The site to be covered on this target, a bacterial DUF433 domain-containing protein, mixes greasy side chains with charges of both signs, mostly on loops. An antibody has to bury the greasy patches without stranding a charge away from water or setting it beside one of the same sign.

The target sequence: MENLLSRITFNKGILCGKPIIRGLRISVAMILELLAKGASIQEILEDYPELEIGDIYAALLYAHHLVANEEIFERSAILQQCLNFTTRT

The starting antibody Fv: VH: EVQLVESGGGLVQPGGSLRLSCATSGYIDSKYDMHWMRQAPGKGLEWVAGIFTREGIISYADSVKGRFTISVDKSKNTLYLQMNSLRAEDTAVYYCARFPSIAYRRSKESNDVWGQGTLVTVSS VL: DIQMTQSPSSLSASVGDRVTITCRASQDILKELNWYQQKPGKAPKLLIYYASFLQSGVPSRFSGSGSGTDYTLTISSLQPEDFATYYCQQSLGDPLTFGAGTKVEIK

A model of the two together, with the target as the first chain:
């Protein structure tokens, strides 16, 4: 197990148990989206002072594990109502 | 400047229903989270419900879960709160609020925007 | 739920005074704490986010500090427009929760 993956935590009381960074209300998905839209690591760390460089790499490693081997467990069913929201248009 | 206007408040008996509306002059999209807050007369603020739009999550205060439903009509830029099974303790001024999502922290458009509130009175 | 205990419930102060308001969370909230100002008949206004960051347009006499469970809002030199009720609010856990408020009154 990589030390980096220990930075990825889950809490049913935070963002419906989505993967988050070290108990913070900052999701792995948010970090990945910022990177995908072209934010540099430095820009992210400046905008989010609660984050550390290892958190960025942890988010990437977590995403790699999901894509490469699918061994990461899913969240419990008690969070279902949170995760299925869509806005009406 | 973005403005939020609540409507739909009024007097209702216990067990009744009301639907609150919050019309916004700005867009409701993934850059913003939408909330209902309330304040009972002479009391402090209470968070009621929120749509965390980027995460696709809806959450409710325990005191209203199962009775209230938050929703958005993006085509009308309107936030709603359907309130069923109303109780005397639901009496409050209800505010809608638009907050930048955490992914948009520190943008120059990061100000919270609140409506001026609509009064809901639940009394027999 | 994360409970927020705010003190004092009210205080009296004069223009120019240094005012300190405290807020305690029932568990570590990792600095995920906001401060709001509310004047009578008005909606609240965000002053401070992430414990210590000043919202755009908020005067520098407002400051926030704290970590873990204990947080403080300070007004370094109270101005006439600062007489209001102040609320802390934790933004870590669902449901989001507010302190009971601190009313700052003219002495």
């Amino acid at each position: 197990m990589e030390n980096l993956l220990s930075r990825i935590t889950f809490n049913k009381g935070i963002l419906c148990g989505k993967p988050i960074i070290r108990g913070l209300r900052i999701s792995v998905a948010m970090i990945l989206e910022l990177l995908a839209k072209g934010a540099s690591i430095q820009e992210i760390l400046e905008d989010y002072p609660e984050l550390e460089i290892g958190d960025i790499y942890a988010a990437l490693l977590y995403a790699h594990h999901l894509v490469a081997n699918e061994e990461i467990f899913e969240r419990s069913a008690i969070l279902q109502q949170c995760l299925n929201f869509t806005t009406r248009t | 400047e973005v403005q939020l206007v609540e409507s739909g408040g009024g007097l209702v008996q216990p067990g009744g229903s009301l639907r609150l509306s919050c019309a916004t002059s700005g867009y409701i999209d993934s850059k913003y989270d939408m909330h209902w807050m309330r304040q009972a007369p002479g009391k402090g603020l209470e968070w009621v419900a929120g749509i965390f739009t980027r995460e696709g999550i809806i959450s409710y205060a325990d005191s209203v879960k199962g009775r209230f439903t938050i929703s958005v009509d993006k085509s009308k830029n309107t936030l709603y709160l359907q309130m069923n099974s109303l109780r005397a303790e639901d009496t409050a001024v209800y505010y809608c609020a638009r907050f930048p999502s955490i992914a948009y922290r520190r943008s120059k458009e990061s100000n919270d925007v609140w409506g001026q509130g609509t009064l809901v009175t639940v009394s027999s | 739920d994360i409970q927020m205990t705010q003190s004092p419930s009210s205080l009296s102060a004069s223009v120019g005074d240094r005012v300190t308001i405290t807020c305690r969370a029932s568990q570590d909230i990792l600095k995920e704490l906001n401060w709001y100002q509310q004047k009578p008949g008005k909606a609240p206004k965000l002053l401070i986010y992430y414990a210590s960051f000043l919202q755009s347009g908020v005067p520098s006499r407002f400051s926030g500090s704290g970590s873990g469970t204990d947080y403080t809002l300070t007004i370094s030199s109270l101005q006439p427009e600062d007489f209001a009720t102040y609320y802390c609010q934790q933004s870590l856990g669902d449901p989001l929760t507010f302190g009971a408020g601190t009313k700052v009154e003219i002495k």

Residues are numbered sequentially along each chain, not by an antibody scheme. Antibody residues are marked heavy-chain or light-chain, and each mutant is compared with its parent, the best design up to that point. Every structure and outcome here is a model's prediction, and none comes from the bench.

## Light-chain L92F

What happens when light-chain L92F puts an aromatic ring into CDR-L3? The mutant ranks far worse. The leucine lies against target I14 and L24, with a backbone hydrogen bond to target R25. With phenylalanine, the model cannot place the antibody reliably, so the new contacts are unknown. The rigid ring may be too large for this spot.

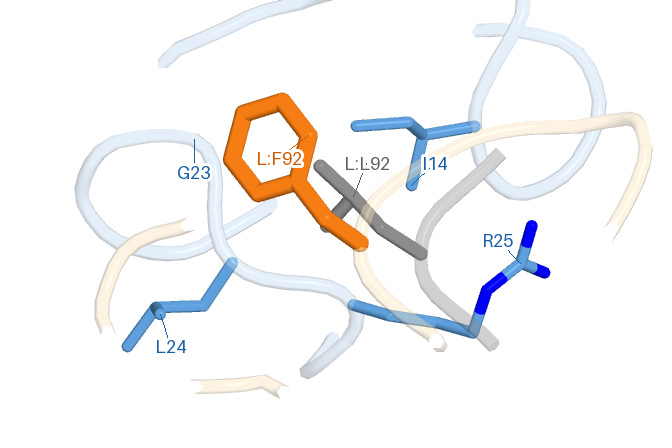
Light-chain L92F with the old side chain in gray, the new one in orange, and target I14, G23, L24 and R25 in blue. The close-ups each come from a single predicted structure, whose polar contacts are dashed; the description keeps to bonds found in a majority of the models.

## Light-chain D94P

Can the same loop take a proline, as in light-chain D94P? The calculation strongly disfavors it. The aspartate forms a salt bridge with target R25 and hydrogen bonds to the backbone of target G13 and L15. The mutant has no trustworthy docked structure, but proline lacks both the charge and a backbone NH, and either loss could matter.

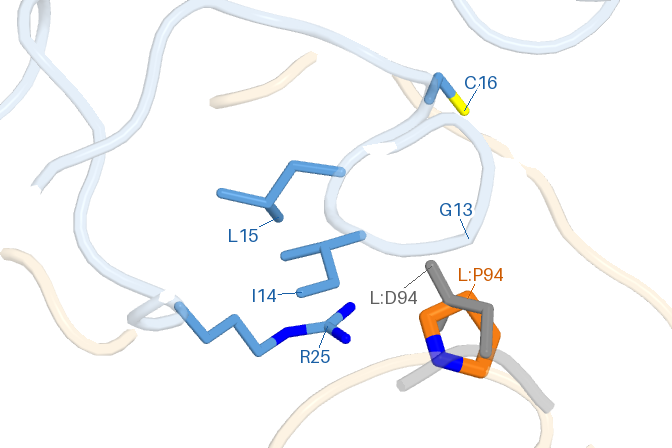
Light-chain D94P laid onto the parent's pose, beside target G13, I14, L15, C16 and R25.

## Light-chain Y50L

How does light-chain Y50L fare in CDR-L2? Predicted affinity rises sharply, and this mutant becomes the parent. Tyrosine rests on target P49 and E50, while leucine here touches only E50. The contacts do not explain the gain, though a smaller nonpolar side chain may let the surfaces settle together more easily.

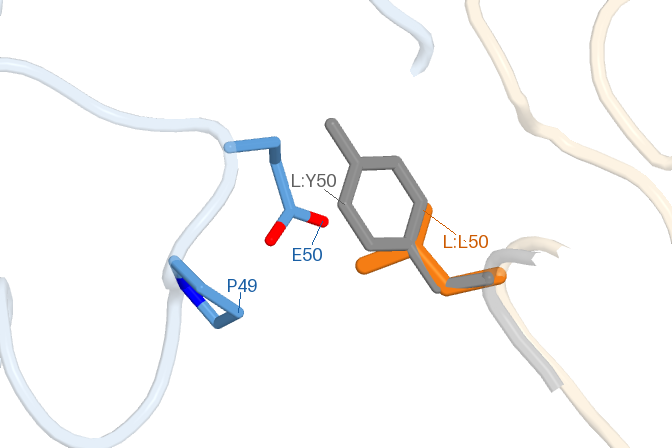
Light-chain Y50L next to target P49 and E50.

## Light-chain L30T

What does light-chain L30T do to CDR-L1? It makes binding less likely, by the model. Leucine covers target G23 and L24, whereas threonine reaches only L24. Heavy-chain I102 picks up target M30, but the shorter, more polar threonine probably leaves too much of its own patch uncovered.

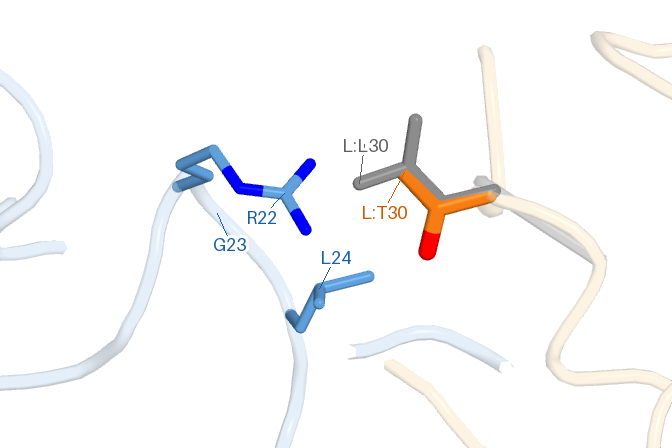
Light-chain L30T with target R22, G23 and L24.

## Heavy-chain I58L + light-chain L92F

What comes of pairing heavy-chain I58L, in CDR-H2, with light-chain L92F? The pair is expected to be a much weaker binder. In the parent, the isoleucine meets target F85 and the leucine meets target I14 and L24, but the mutant yields no dependable binding mode. L92F had this effect alone, so I58L cannot be judged.

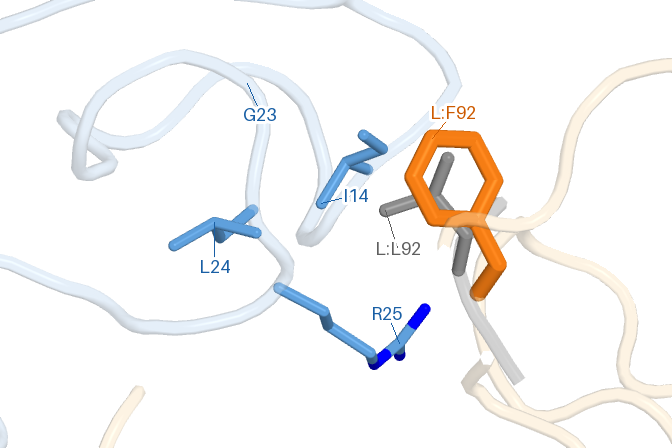
The light-chain L92F mutation of this pair, with target I14, G23, L24 and R25.

## Heavy-chain R54Y

How does the calculation treat heavy-chain R54Y in CDR-H2? It favors the mutation, which is carried forward. Arginine forms a salt bridge with target E33. Tyrosine holds E33 through a hydrogen bond and also lies against target M30, while heavy-chain I102 gains M30 and light-chain L50 regains target P49. A ring with a polar tip seems to suit this stretch of helix, where methionine and glutamate sit together.

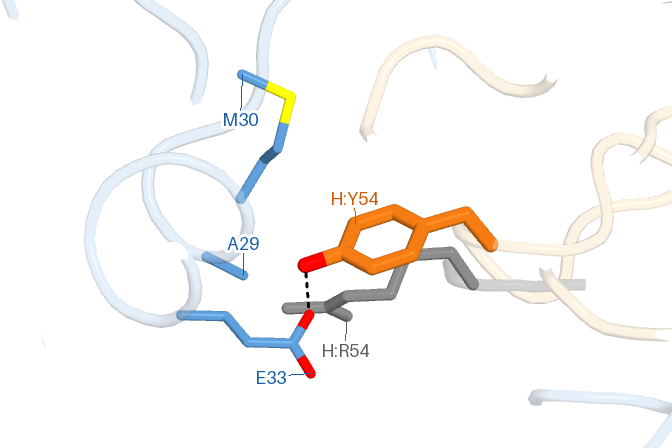
Heavy-chain R54Y against target A29, M30 and E33.

## Heavy-chain R106N + light-chain L50Y

What if heavy-chain R106N + light-chain L50Y alters CDR-H3 and restores the original CDR-L2? Predicted affinity falls. Asparagine replaces the arginine's salt bridge to target D47 with a hydrogen bond, and tyrosine touches target P49 and E50 just as leucine does. The result agrees with the earlier preference for leucine, but the lost salt bridge may contribute too.

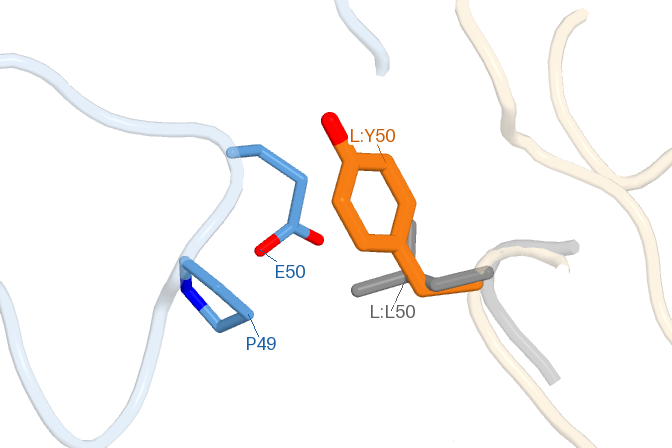
The light-chain L50Y mutation of this pair, beside target P49 and E50.

## Heavy-chain D29N

Does removing a charge from CDR-H1 with heavy-chain D29N matter? The ranking hardly moves, and the parent stays. Neither aspartate nor asparagine makes lasting contact with the target, so the charge probably has little to act on.

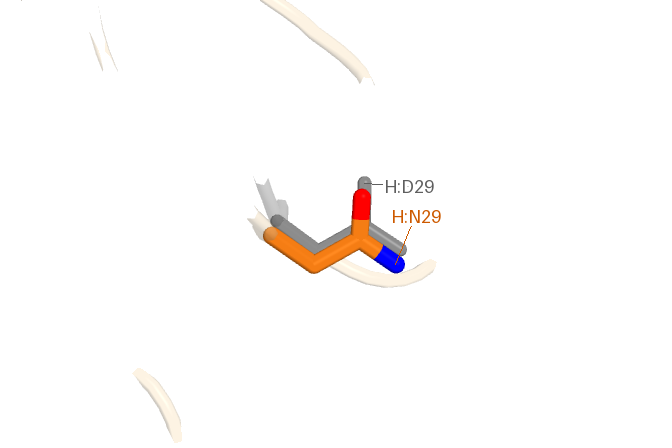
Heavy-chain D29N, with no target residue near enough to show.

## Heavy-chain Y104R

What about adding a charge to CDR-H3 with heavy-chain Y104R? Predicted affinity is essentially unchanged, and the mutation is not kept. Tyrosine only grazes target K37 and Y48, and arginine grazes Y48 alone. The position appears to lie at the rim of the interface.

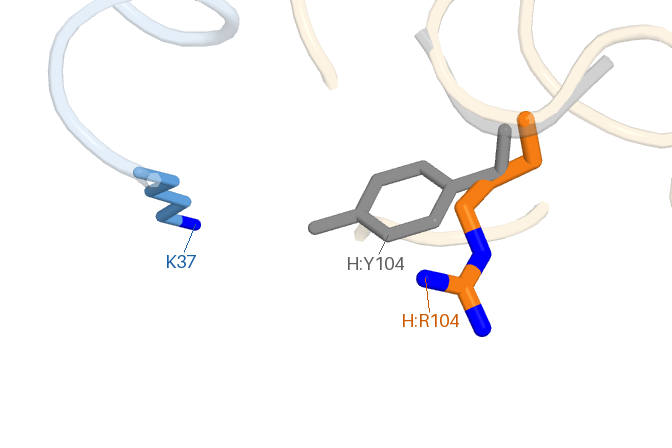
Heavy-chain Y104R near target K37.

## Heavy-chain G56E + R105S

How does heavy-chain G56E + R105S, spanning CDR-H2 and CDR-H3, compare with the parent? It ranks worse. Glycine skims the target from C82 to F85, and glutamate finds no stable partner. Serine loses the arginine's salt bridge to target E50, its contact with target Y48 and its hydrogen bond to the backbone of target D47.

Heavy-chain R106 takes over Y48 and E50 but gives up its D47 salt bridge, and heavy-chain E55 loses a backbone hydrogen bond to target K18. Losing the arginine is a plausible cause, though the two mutations cannot be separated.

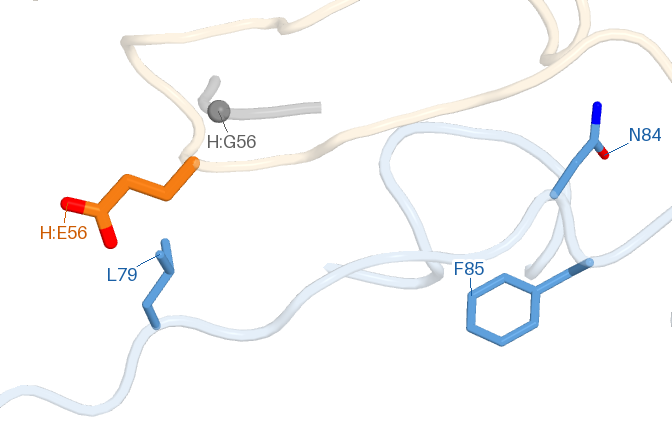
The heavy-chain G56E mutation of this pair, with target L79, N84 and F85.

## Heavy-chain S107K + light-chain E32Y

What follows from heavy-chain S107K + light-chain E32Y, in CDR-H3 and CDR-L1? The model finds this mutant more likely to bind, and both mutations pass into the new parent. Neither serine nor lysine engages the target consistently. The light-chain glutamate hydrogen bonds to the backbone of target R25 but sits close to target E50, a like charge. Tyrosine keeps that bond, adds one to E50, and nestles against target L24, R25 and E50.

Elsewhere, heavy-chain R105 and R106 lose polar links to target D47, as light-chain D94 does to target L15. Trading repulsion for close packing is the likeliest explanation for the gain, but neither mutation is tested alone.

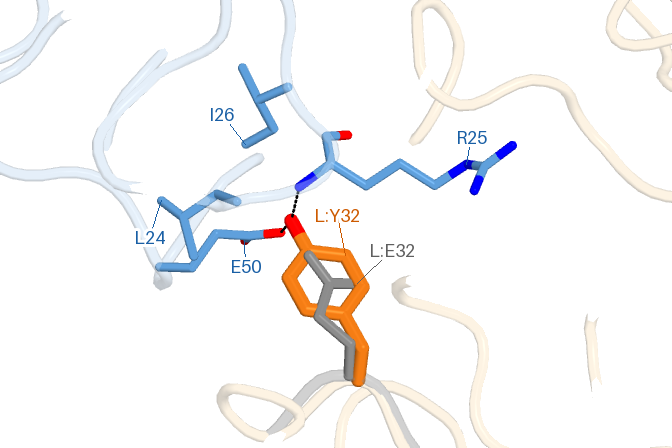
The light-chain E32Y mutation of this pair, among target L24, R25, I26 and E50.

## Light-chain Y32F

What happens when light-chain Y32F removes the new hydroxyl? The calculation shows no clear preference, so tyrosine stays. Phenylalanine loses the hydrogen bonds but still covers target L24, R25 and E50, while heavy-chain T53 gains target F85 and heavy-chain I102 gains target I26. This suggests that an uncharged ring matters more here than its hydroxyl.

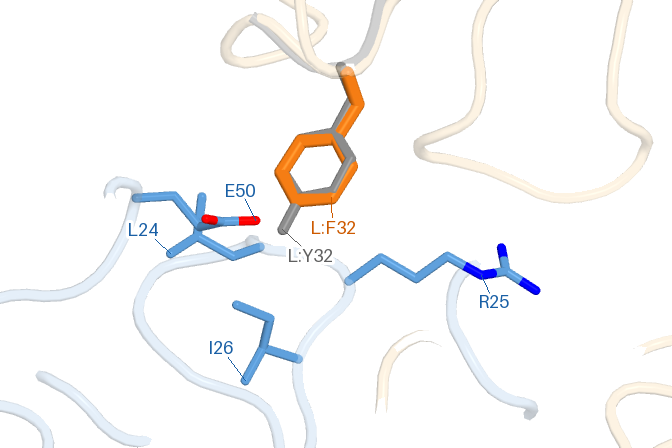
Light-chain Y32F among target L24, R25, I26 and E50.

## Heavy-chain F52L

Can leucine stand in for a CDR-H2 ring in heavy-chain F52L? The mutant is expected to be a weaker binder. Phenylalanine presses against target R25, whereas leucine only brushes R25 and L15, and heavy-chain I58 loses target F85. An aromatic face is a good partner for arginine, and leucine probably lacks the reach and flat surface to replace it.

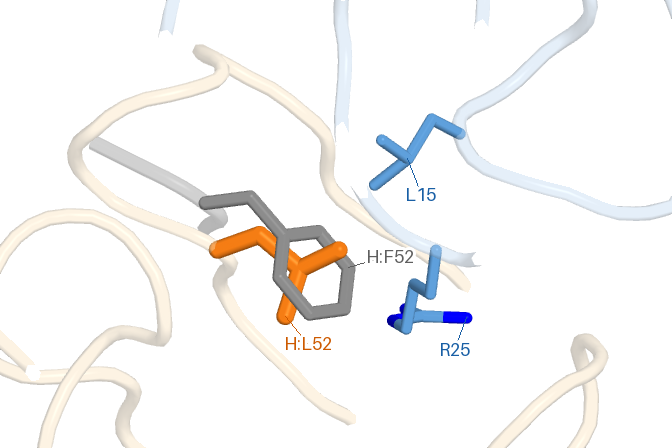
Heavy-chain F52L beside target L15 and R25.

## Heavy-chain I57L

Does moving a side-chain branch in CDR-H2, with heavy-chain I57L, make a difference? The mutant ranks about level with the parent, which is retained. Both isomers lie against target L15, C16 and K18, so this patch seems to accept either shape. Heavy-chain R106 regains its salt bridge to target D47 without evident benefit.

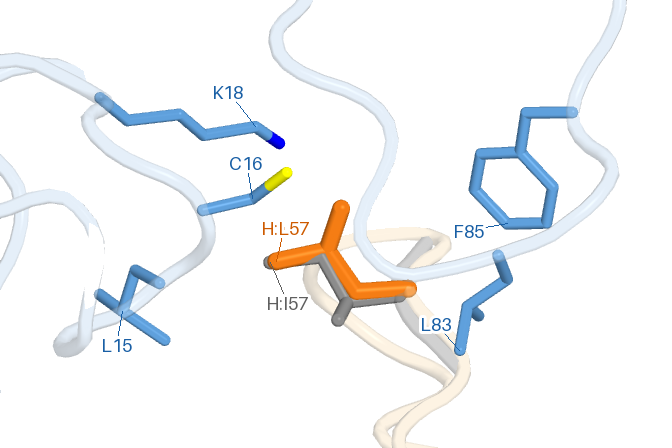
Heavy-chain I57L with target L15, C16, K18, L83 and F85.

## Heavy-chain Y104H

How does the smaller ring of heavy-chain Y104H fare? Predicted affinity holds steady, and tyrosine remains. Histidine just skims target Y48 and loses the tyrosine's faint contact with target K37. Three different side chains give similar results here, as would be expected at a rim position.

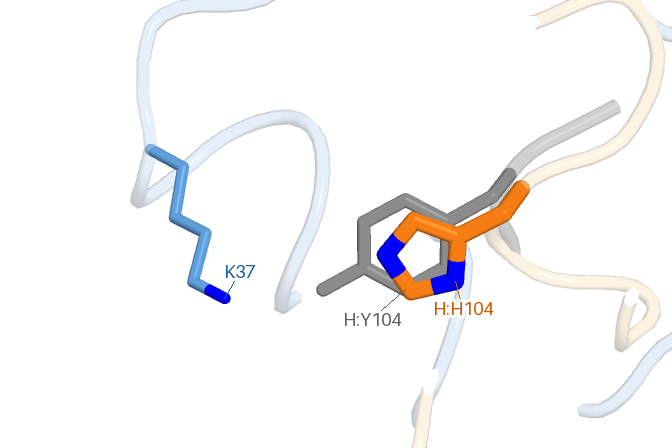
Heavy-chain Y104H near target K37.

## Light-chain G93K

What does a long side chain bring to CDR-L3 in light-chain G93K? It is neither favored nor disfavored by the calculation, and is not adopted. Glycine is only loosely in touch with target G13, I14 and R25, while lysine settles against G13 and I14. There seems to be room here, but added contact need not improve a design.

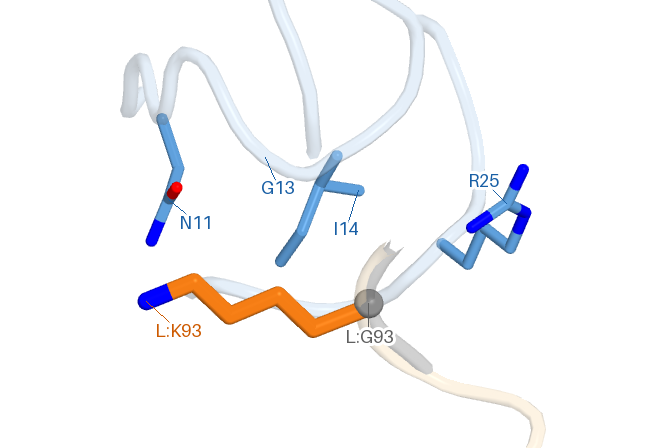
Light-chain G93K with target N11, G13, I14 and R25.

## Light-chain L50D

What if light-chain L50D places an acid in CDR-L2? Predicted affinity drops. Leucine rests on target P49 and E50, and aspartate holds neither. Heavy-chain R105 loses target Y48 and its E50 salt bridge, which passes to heavy-chain R106, and heavy-chain I102 loses target M30. Aspartate is probably repelled by E50 and offers proline little nonpolar surface, so small size alone does not suit this position.

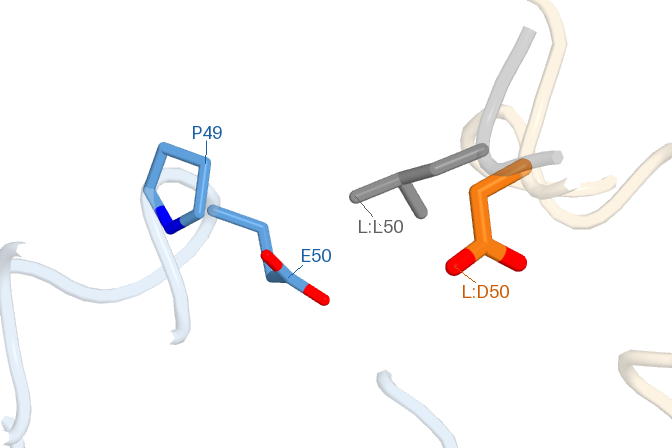
Light-chain L50D next to target P49 and E50.

## Light-chain S91E

How does an acid fare in CDR-L3, as light-chain S91E? The calculation disfavors it. Glutamate, like serine, makes only glancing contact with target R25 and forms no salt bridge, while heavy-chain I57 gains target C82. These contacts leave the decline unexplained, although an unpaired charge may be costly here.

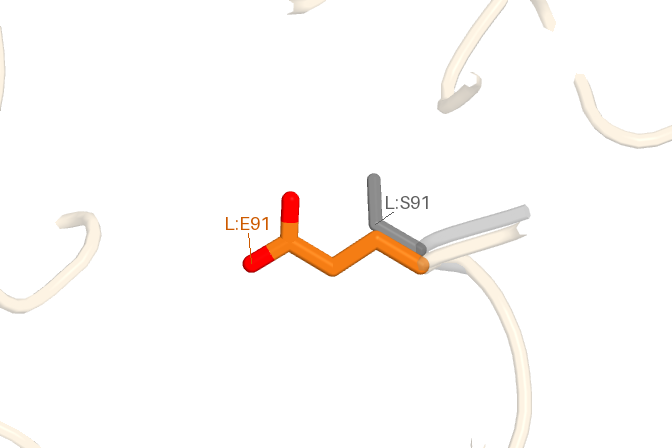
Light-chain S91E, with no target residue close enough to be drawn.

## The resulting design

The best design carries heavy-chain R54Y + S107K and light-chain E32Y + Y50L. It ranks far better than the start, and the model is confident in its interface.

Its sequence: VH: EVQLVESGGGLVQPGGSLRLSCATSGYIDSKYDMHWMRQAPGKGLEWVAGIFTYEGIISYADSVKGRFTISVDKSKNTLYLQMNSLRAEDTAVYYCARFPSIAYRRKKESNDVWGQGTLVTVSS VL: DIQMTQSPSSLSASVGDRVTITCRASQDILKYLNWYQQKPGKAPKLLIYLASFLQSGVPSRFSGSGSGTDYTLTISSLQPEDFATYYCQQSLGDPLTFGAGTKVEIK

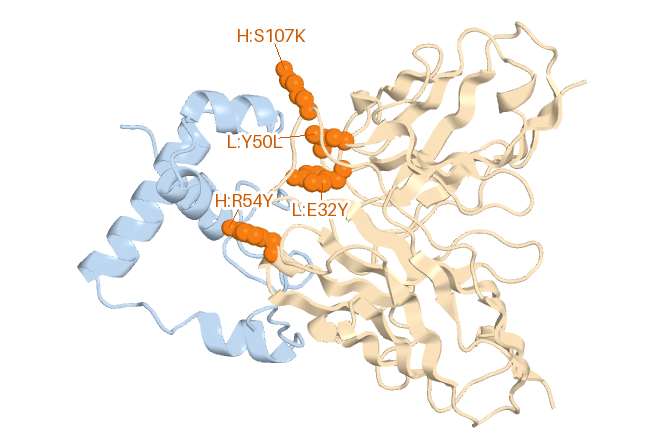
The whole final complex, with the target in pale blue, the antibody in pale orange and the side chains that differ from the start as orange spheres.

## What this target asks of a binder

Around target R25, the predictions favor an aromatic ring at heavy-chain 52, aspartate at light-chain 94, and an uncharged ring, tyrosine or phenylalanine, at light-chain 32. Leucines at light-chain 30 and 92 cover the neighboring patch of target I14, G23 and L24.

At target P49 and E50, they favor leucine at light-chain 50 over both tyrosine and aspartate. Heavy-chain R105 supplies the opposite charge to E50, though its value is not isolated. At target M30 and E33, they favor tyrosine over arginine at heavy-chain 54, and either isoleucine or leucine at heavy-chain 57 serves target L15, C16 and K18. Heavy-chain I102 and A103 also meet target M30 and Y48 but are untested, while heavy-chain 29 and 104 and light-chain 93 tolerate the changes tried.

The predictions argue against phenylalanine at light-chain 92, proline at light-chain 94, the smaller side chains tried at light-chain 30 and heavy-chain 52, glutamate at light-chain 91, and acids facing target E50.